The starting design is an 86-residue minibinder that lies against a bacterial organic solvent tolerance-like N-terminal domain-containing protein.

Target sequence: MEARKKENLVIFRGDVVAQQKDYTLYSRELHVYYADGQEIKEMIATGDVRIVQSDKVATGEKAVYTKVNRAVVLTGNPQVEQDCDVVKGEKIIIYLDEDKSVVEGSGDNRVTVIMHPKDEKTKAKCR

Starting binder sequence: MELIAEIYYTDPEDGKEYRLEIYLDEDEDGDLYGEVILYDEDDNELDVDQYGPIENFPELLEYVFEKYVGRGLNFEDLIFILIRLN

Structure prediction before any mutation:
Amino acid sequence: MEARKKENLVIFRGDVVAQQKDYTLYSRELHVYYADGQEIKEMIATGDVRIVQSDKVATGEKAVYTKVNRAVVLTGNPQVEQDCDVVKGEKIIIYLDEDKSVVEGSGDNRVTVIMHPKDEKTKAKCR
Amino acid sequence: MELIAEIYYTDPEDGKEYRLEIYLDEDEDGDLYGEVILYDEDDNELDVDQYGPIENFPELLEYVFEKYVGRGLNFEDLIFILIRLN
């Protein structure tokens, strides 16, 4: 039997604002787990989580980033909004390298890929 | 003062776990300063340091890592951690 091992950990509290590349994270708390080589392995954000990239805004109660997957998993009534389109689900997965979001639902079995349109006429469809 | 960060690390030379608490406060002139407290795994206070004035929290975090943790966290991966006092 093995107890959970404590790793190198930094906890930020209060009004957390963290930025990486063109993403900005807002939360009340951020836990950062890092390896001996000073590399971040995992980040867990909690408390009114908001992730912003340009006009794309994702919200939820908890976000988990893992270096292995290069992805953020957003849970706790998650939603993503872009160009007046709002998608809600049980889990939203943001793939950082592909600028792709996948929405997973439980009761609706819906999967939605959010595309960032470049054309000006997509703005004309927004009320 | 308000507790705004905690750092848990294992010292590779003795294999023991340590905890740092970082408190940030603002004086009456608006200058930021911090207090850093080092604990062992039994919550014994091993050191207290005060650092300031600083221009921002990342400056304080870098100082703490250099003084206590050594080559711990890669700061470039945590580019802007801004903690607001409220």

All structures and binding changes here come from a computer model's assessment of each variant's interface, not from measurement.

The binder's first strand pairs with the target through backbone hydrogen bonds from I4, E6 and Y8 to target R13, I11 and L9. Its fifth strand does likewise, from F80 and L82 to target Q19 and V17. Binder A5, F57, L61, I81 and I83 gather around target F12. Below, residues belong to the binder unless marked as the target's.

Q: What does Y8→L + N74→L do to the starting design?

A: Predicted binding is greatly reduced. Y8 originally lies against target L9, and loop residue N74 against target Q38. The mutations remove an aromatic ring and a polar amide, but the variant cannot be placed reliably, so the cause is unclear.

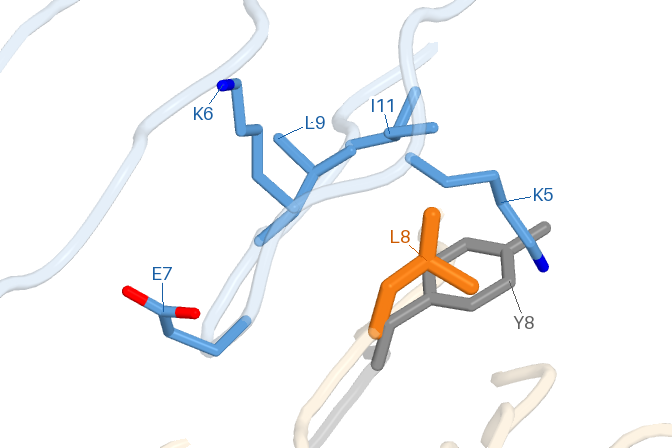
Y8→L near target K6, L9 and I11, with the old side chain gray, the new one orange and target residues blue. Here and below, any dashes link polar atoms that lie close in one sampled model; the discussion ignores those that don't recur across predictions.

Q: How does E6→A + L61→F fare?

A: It is expected to hurt badly, and no dependable complex emerges. Alanine cannot keep E6's salt bridge to target R13, and a ring at helix position 61 may crowd target F12. Either could be responsible.

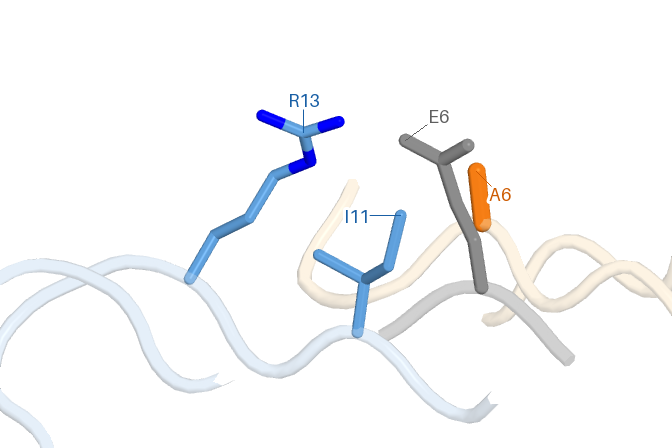
E6→A beside target I11 and R13, overlaid on the earlier pose.

Q: What about I7→L + N74→H?

A: Predicted affinity is lower. L7 still meets target V10, and I79 gains contact with target Q20, but H74 only grazes target G37 and Q38, where asparagine sat against Q38. A looser loop may contribute, as may losing isoleucine's strand-favoring shape.

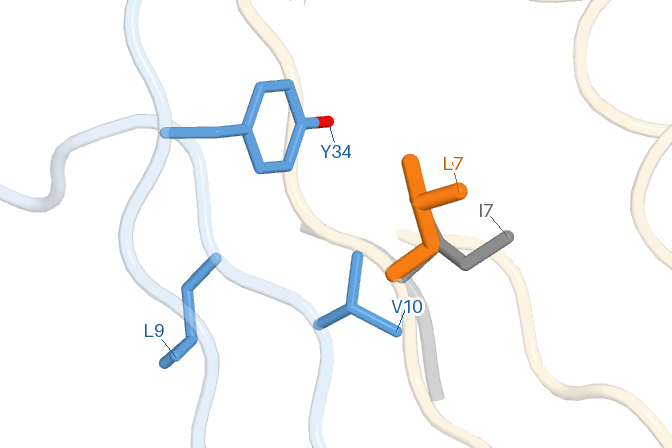
I7→L with target L9, V10 and Y34.

Q: What follows from I83→F + R84→L?

A: This is expected to be a weaker binder. Loop residue I83 rests on target F12 and V16, whereas F83 merely brushes target V17. Position 84 stays marginal either way, so the lost nonpolar contact is the likelier cause.

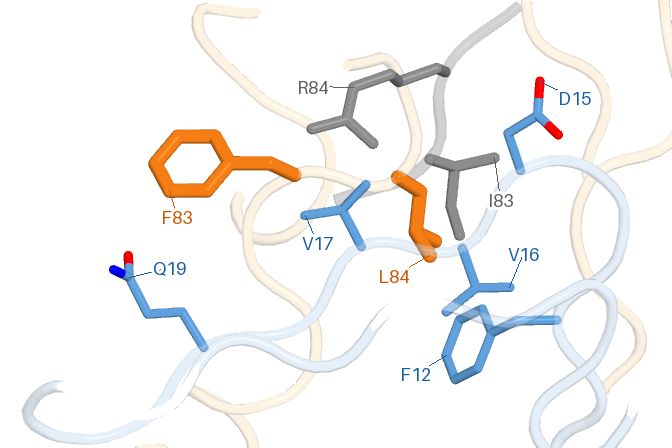
I83→F + R84→L near target F12, D15, V16 and V17, with the old binder overlaid on the new pose.

Q: How does E6→Q + L61→W compare with the start?

A: Predicted affinity is far lower, with no trustworthy placement. Glutamine keeps glutamate's size but lacks the charge that pairs with target R13, while tryptophan may be too large for L61's place against target F12. The trial cannot separate these effects.

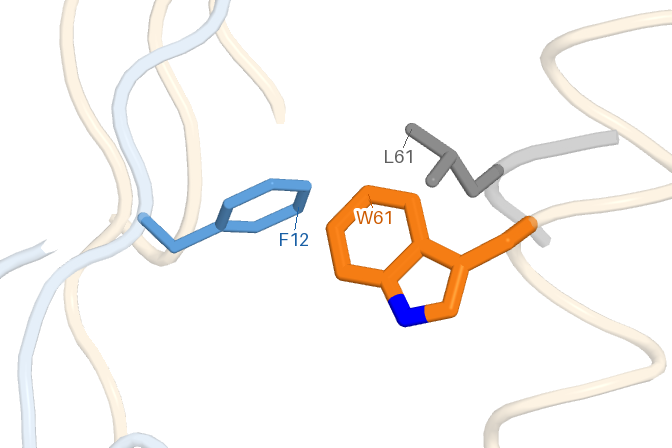
L61→W beside target F12, overlaid on the earlier pose.

Q: What happens with A5→Y + Y8→K?

A: The pair is predicted to be very harmful, leaving the binding arrangement uncertain. Tyrosine may not fit where alanine meets target F12, and lysine brings a charge to where Y8 covers nonpolar target L9.

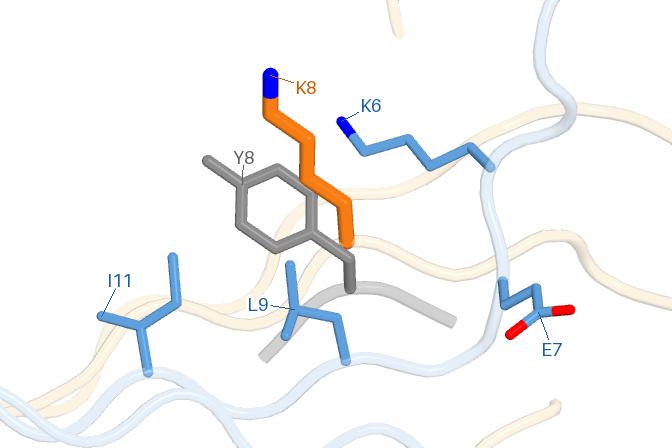
Y8→K near target K6, L9 and I11, overlaid on the earlier pose.

Q: And F65→Y + L82→Q?

A: Predicted binding is sharply reduced, and the complex is unresolved. Both mutations add polarity, one where helix residue F65 touches target V10 and Y34, the other where L82 pairs with target V17. Burying polar groups there may be costly.

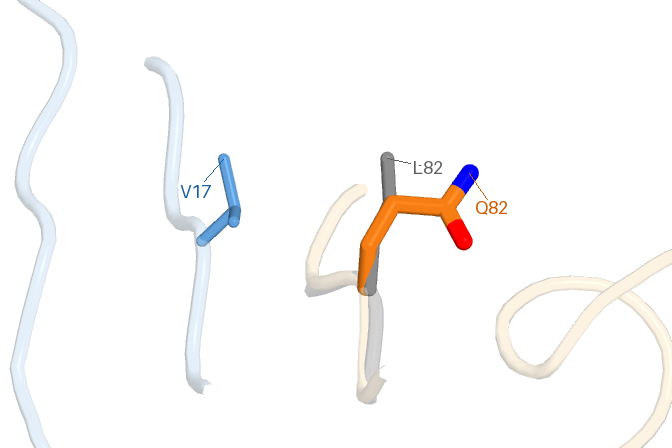
L82→Q beside target V17.

Q: What does L78→F + I83→E do?

A: It is expected to help, and becomes the best design so far. Loop residue L78 touches target I40, but the larger F78 also reaches target Q20, M43 and Y65, plausibly filling a mostly nonpolar patch. E83 trades contact with target F12 and V16 for target D15 and V17, making a backbone hydrogen bond to that aspartate despite their like charges.

The fifth strand also slips by one residue. I79 replaces F80 as the backbone partner of target Q19, and F80 meets target F12 as A5 and I81 withdraw from it. Neither mutation can be credited alone.

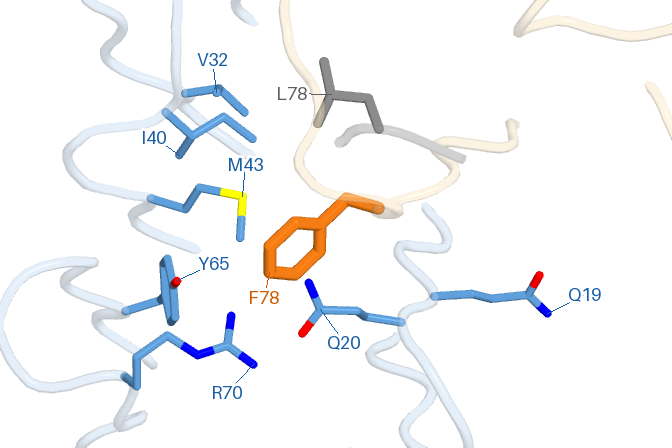
L78→F among target Q20, I40, M43 and Y65.

Q: With F78 and E83 in place, what does F57→M + I79→P do?

A: It is expected to hurt. M57 still touches target F12, but proline has no backbone NH, which probably explains why position 79 loses its bond to target Q19 and leans on target Q20 instead. E76's salt bridge to target K67 and F78's contact with target I40 also disappear.

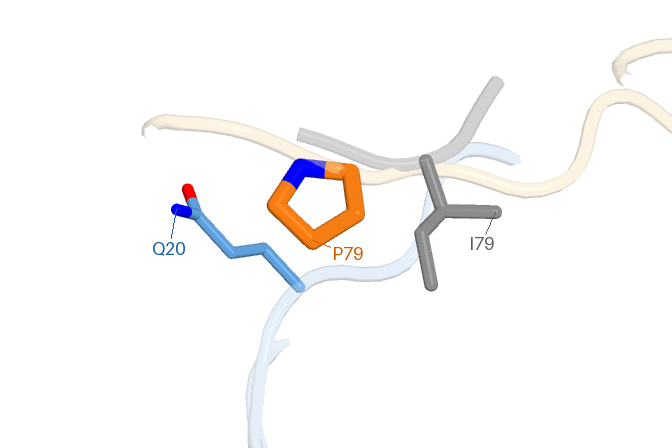
I79→P beside target Q20, with the old binder overlaid on the new pose.

Q: How does I4→R + D77→G turn out?

A: A much weaker binder is expected, with no clear docking position. I4's backbone pairs with target R13, so arginine there could bring charge repulsion. D77 only skims target Q19 and Q20, but glycine might loosen the loop beside F78.

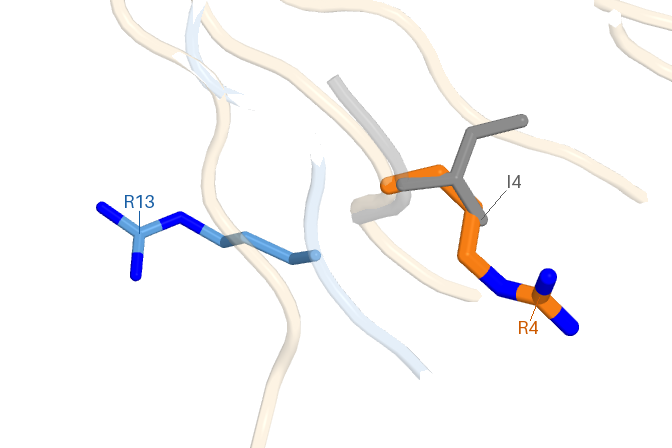
I4→R beside target R13, overlaid on the earlier pose.

Q: What comes of G15→D + I81→T?

A: Predicted affinity is higher, and both mutations are carried forward. Position 15 in the second strand, previously without a steady partner, forms a salt bridge to target K6. T81 keeps the backbone bond to target V17 and now also nestles against it. The new charge pair, threonine's compact branched shape, or both may account for the gain.

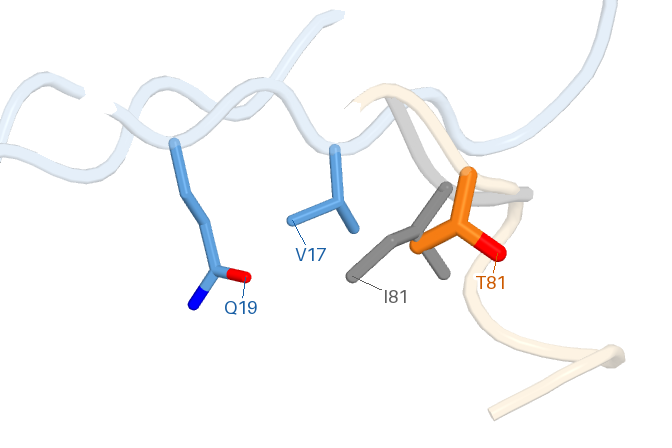
I81→T with target V17 and Q19.

Q: What is the effect of A5→Y + N74→R?

A: Predicted binding falls far below that of the best design so far, and no reliable structure results. A5 lightly touches target I11 and F12, which need not mean there is room for a ring. Arginine might also disturb position 74's backbone bond to target Q38.

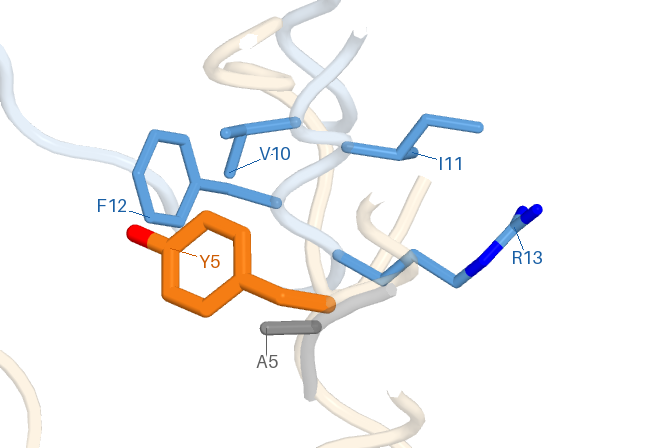
A5→Y near target I11 and F12, overlaid on the earlier pose.

Q: What about L3→Y + I7→L?

A: These first-strand mutations are predicted to be very harmful. Position 3 still meets target R13, and L7 keeps target V10 while adding target Y34. L82 loses contact with target V16, but the contacts do not explain so large a drop.

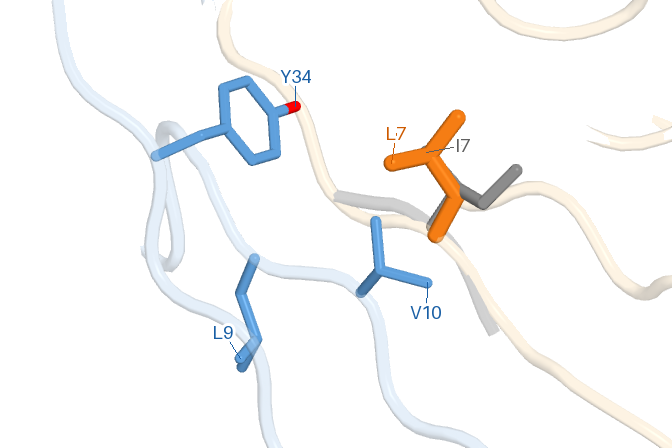
I7→L beside target L9, V10 and Y34.

Q: How does A5→Y + E6→R fare?

A: Predicted affinity is much lower, and the binder's position is uncertain. E6 lies against target I11 and pairs with the charge of target R13, which arginine would probably repel. Tyrosine again adds bulk near target F12.

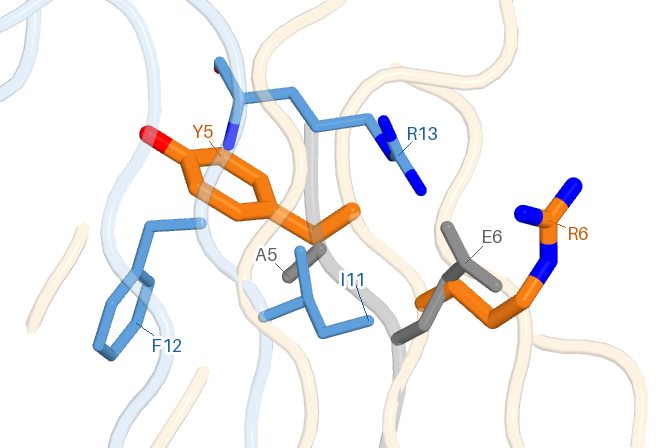
A5→Y + E6→R near target I11, F12 and R13, overlaid on the earlier pose.

Q: What happens with Y8→H + D77→N?

A: It is expected to hurt greatly. The binder shifts, and H8 has no steady partner where Y8 engaged target L9 and Y34. Position 77 leaves target Q20 for a faint touch on target D15. Histidine may be too small and polar to stand in for tyrosine.

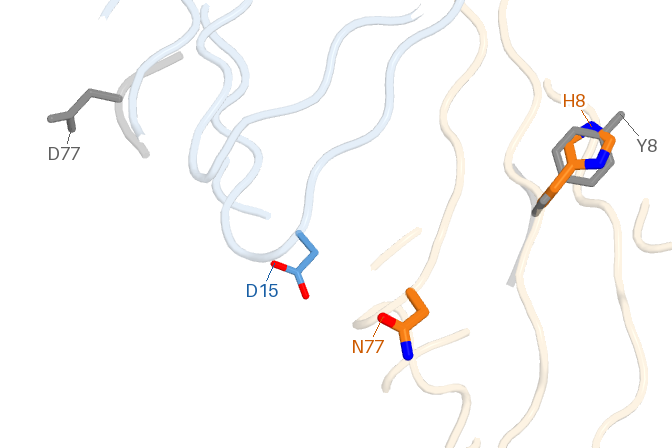
Y8→H + D77→N with target D15, the old binder overlaid on the new pose.

Q: What does V69→F + L82→Y change?

A: Predicted binding is improved, and both mutations are kept. L82 touches target V16, while Y82 spreads across target F12, R13, G14 and V16. Helix residue F69 just reaches target Y34, where valine had no steady contact. The broad tyrosine ring is the more obvious explanation, although F65 and N74 also gain contacts with target Q38.

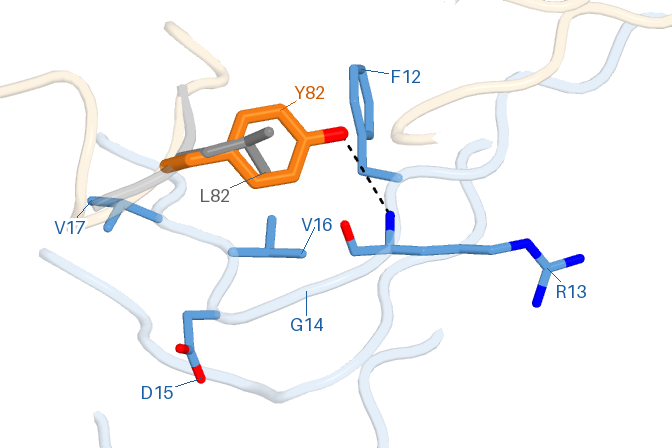
L82→Y against target F12, R13, G14 and V16.

Q: And F75→L + D77→H?

A: This is expected to be a far weaker binder. F75 lies against target Y34, Q38 and I40, with D77 close to target Q19 and Q20. The variant docks differently, with L75 at target D85 and H77 bonded to target D99 and S101. This suggests the ring helps anchor the loop, though histidine may also contribute to the move.

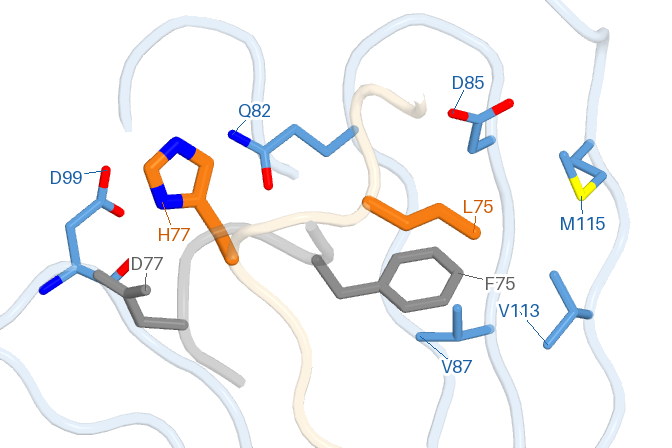
F75→L + D77→H near target D85 and D99, with the old binder overlaid on the new pose.

The best design overall carries G15→D + V69→F + L78→F + I81→T + L82→Y + I83→E. Its predicted binding is far better than the start's, and its interface is modelled with confidence.

Final binder sequence: MELIAEIYYTDPEDDKEYRLEIYLDEDEDGDLYGEVILYDEDDNELDVDQYGPIENFPELLEYVFEKYFGRGLNFEDFIFTYERLN

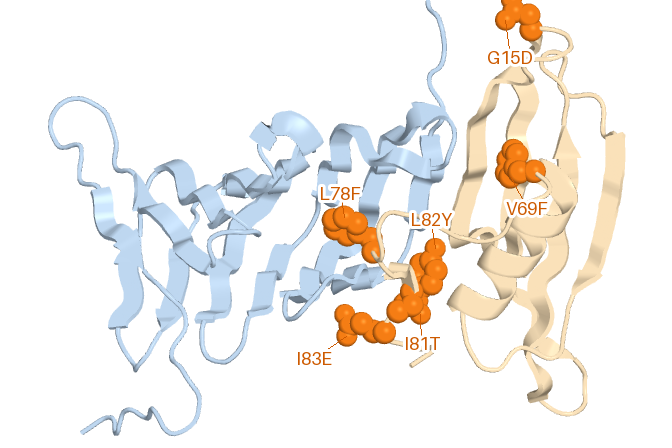
The final complex, with the target pale blue, the binder pale orange and side chains that differ from the start as orange spheres.

The predictions favor a binder that pairs with two target strand edges: positions 4, 6 and 8 with target R13, I11 and L9, and positions 79, 81 and 83 with target Q19, V17 and D15. They favor hydrophobic cover for target F12, supplied by F57, L61, F80 and Y82, and aromatic rings at 75 and 78 around target I40. The first strand appears best served by glutamate at 6 facing target R13, isoleucine at 7 and tyrosine at 8. E76 pairs with target K67, and an acid at 15 may help, although its salt bridge is not among the final design's main contacts.

Because the mutations came in pairs, the cautions are inferences. The predictions disfavor added bulk at 5 and 61, loss of the charge at 6, replacement of Y8 or F75, and proline at 79, where the backbone pairs with the target.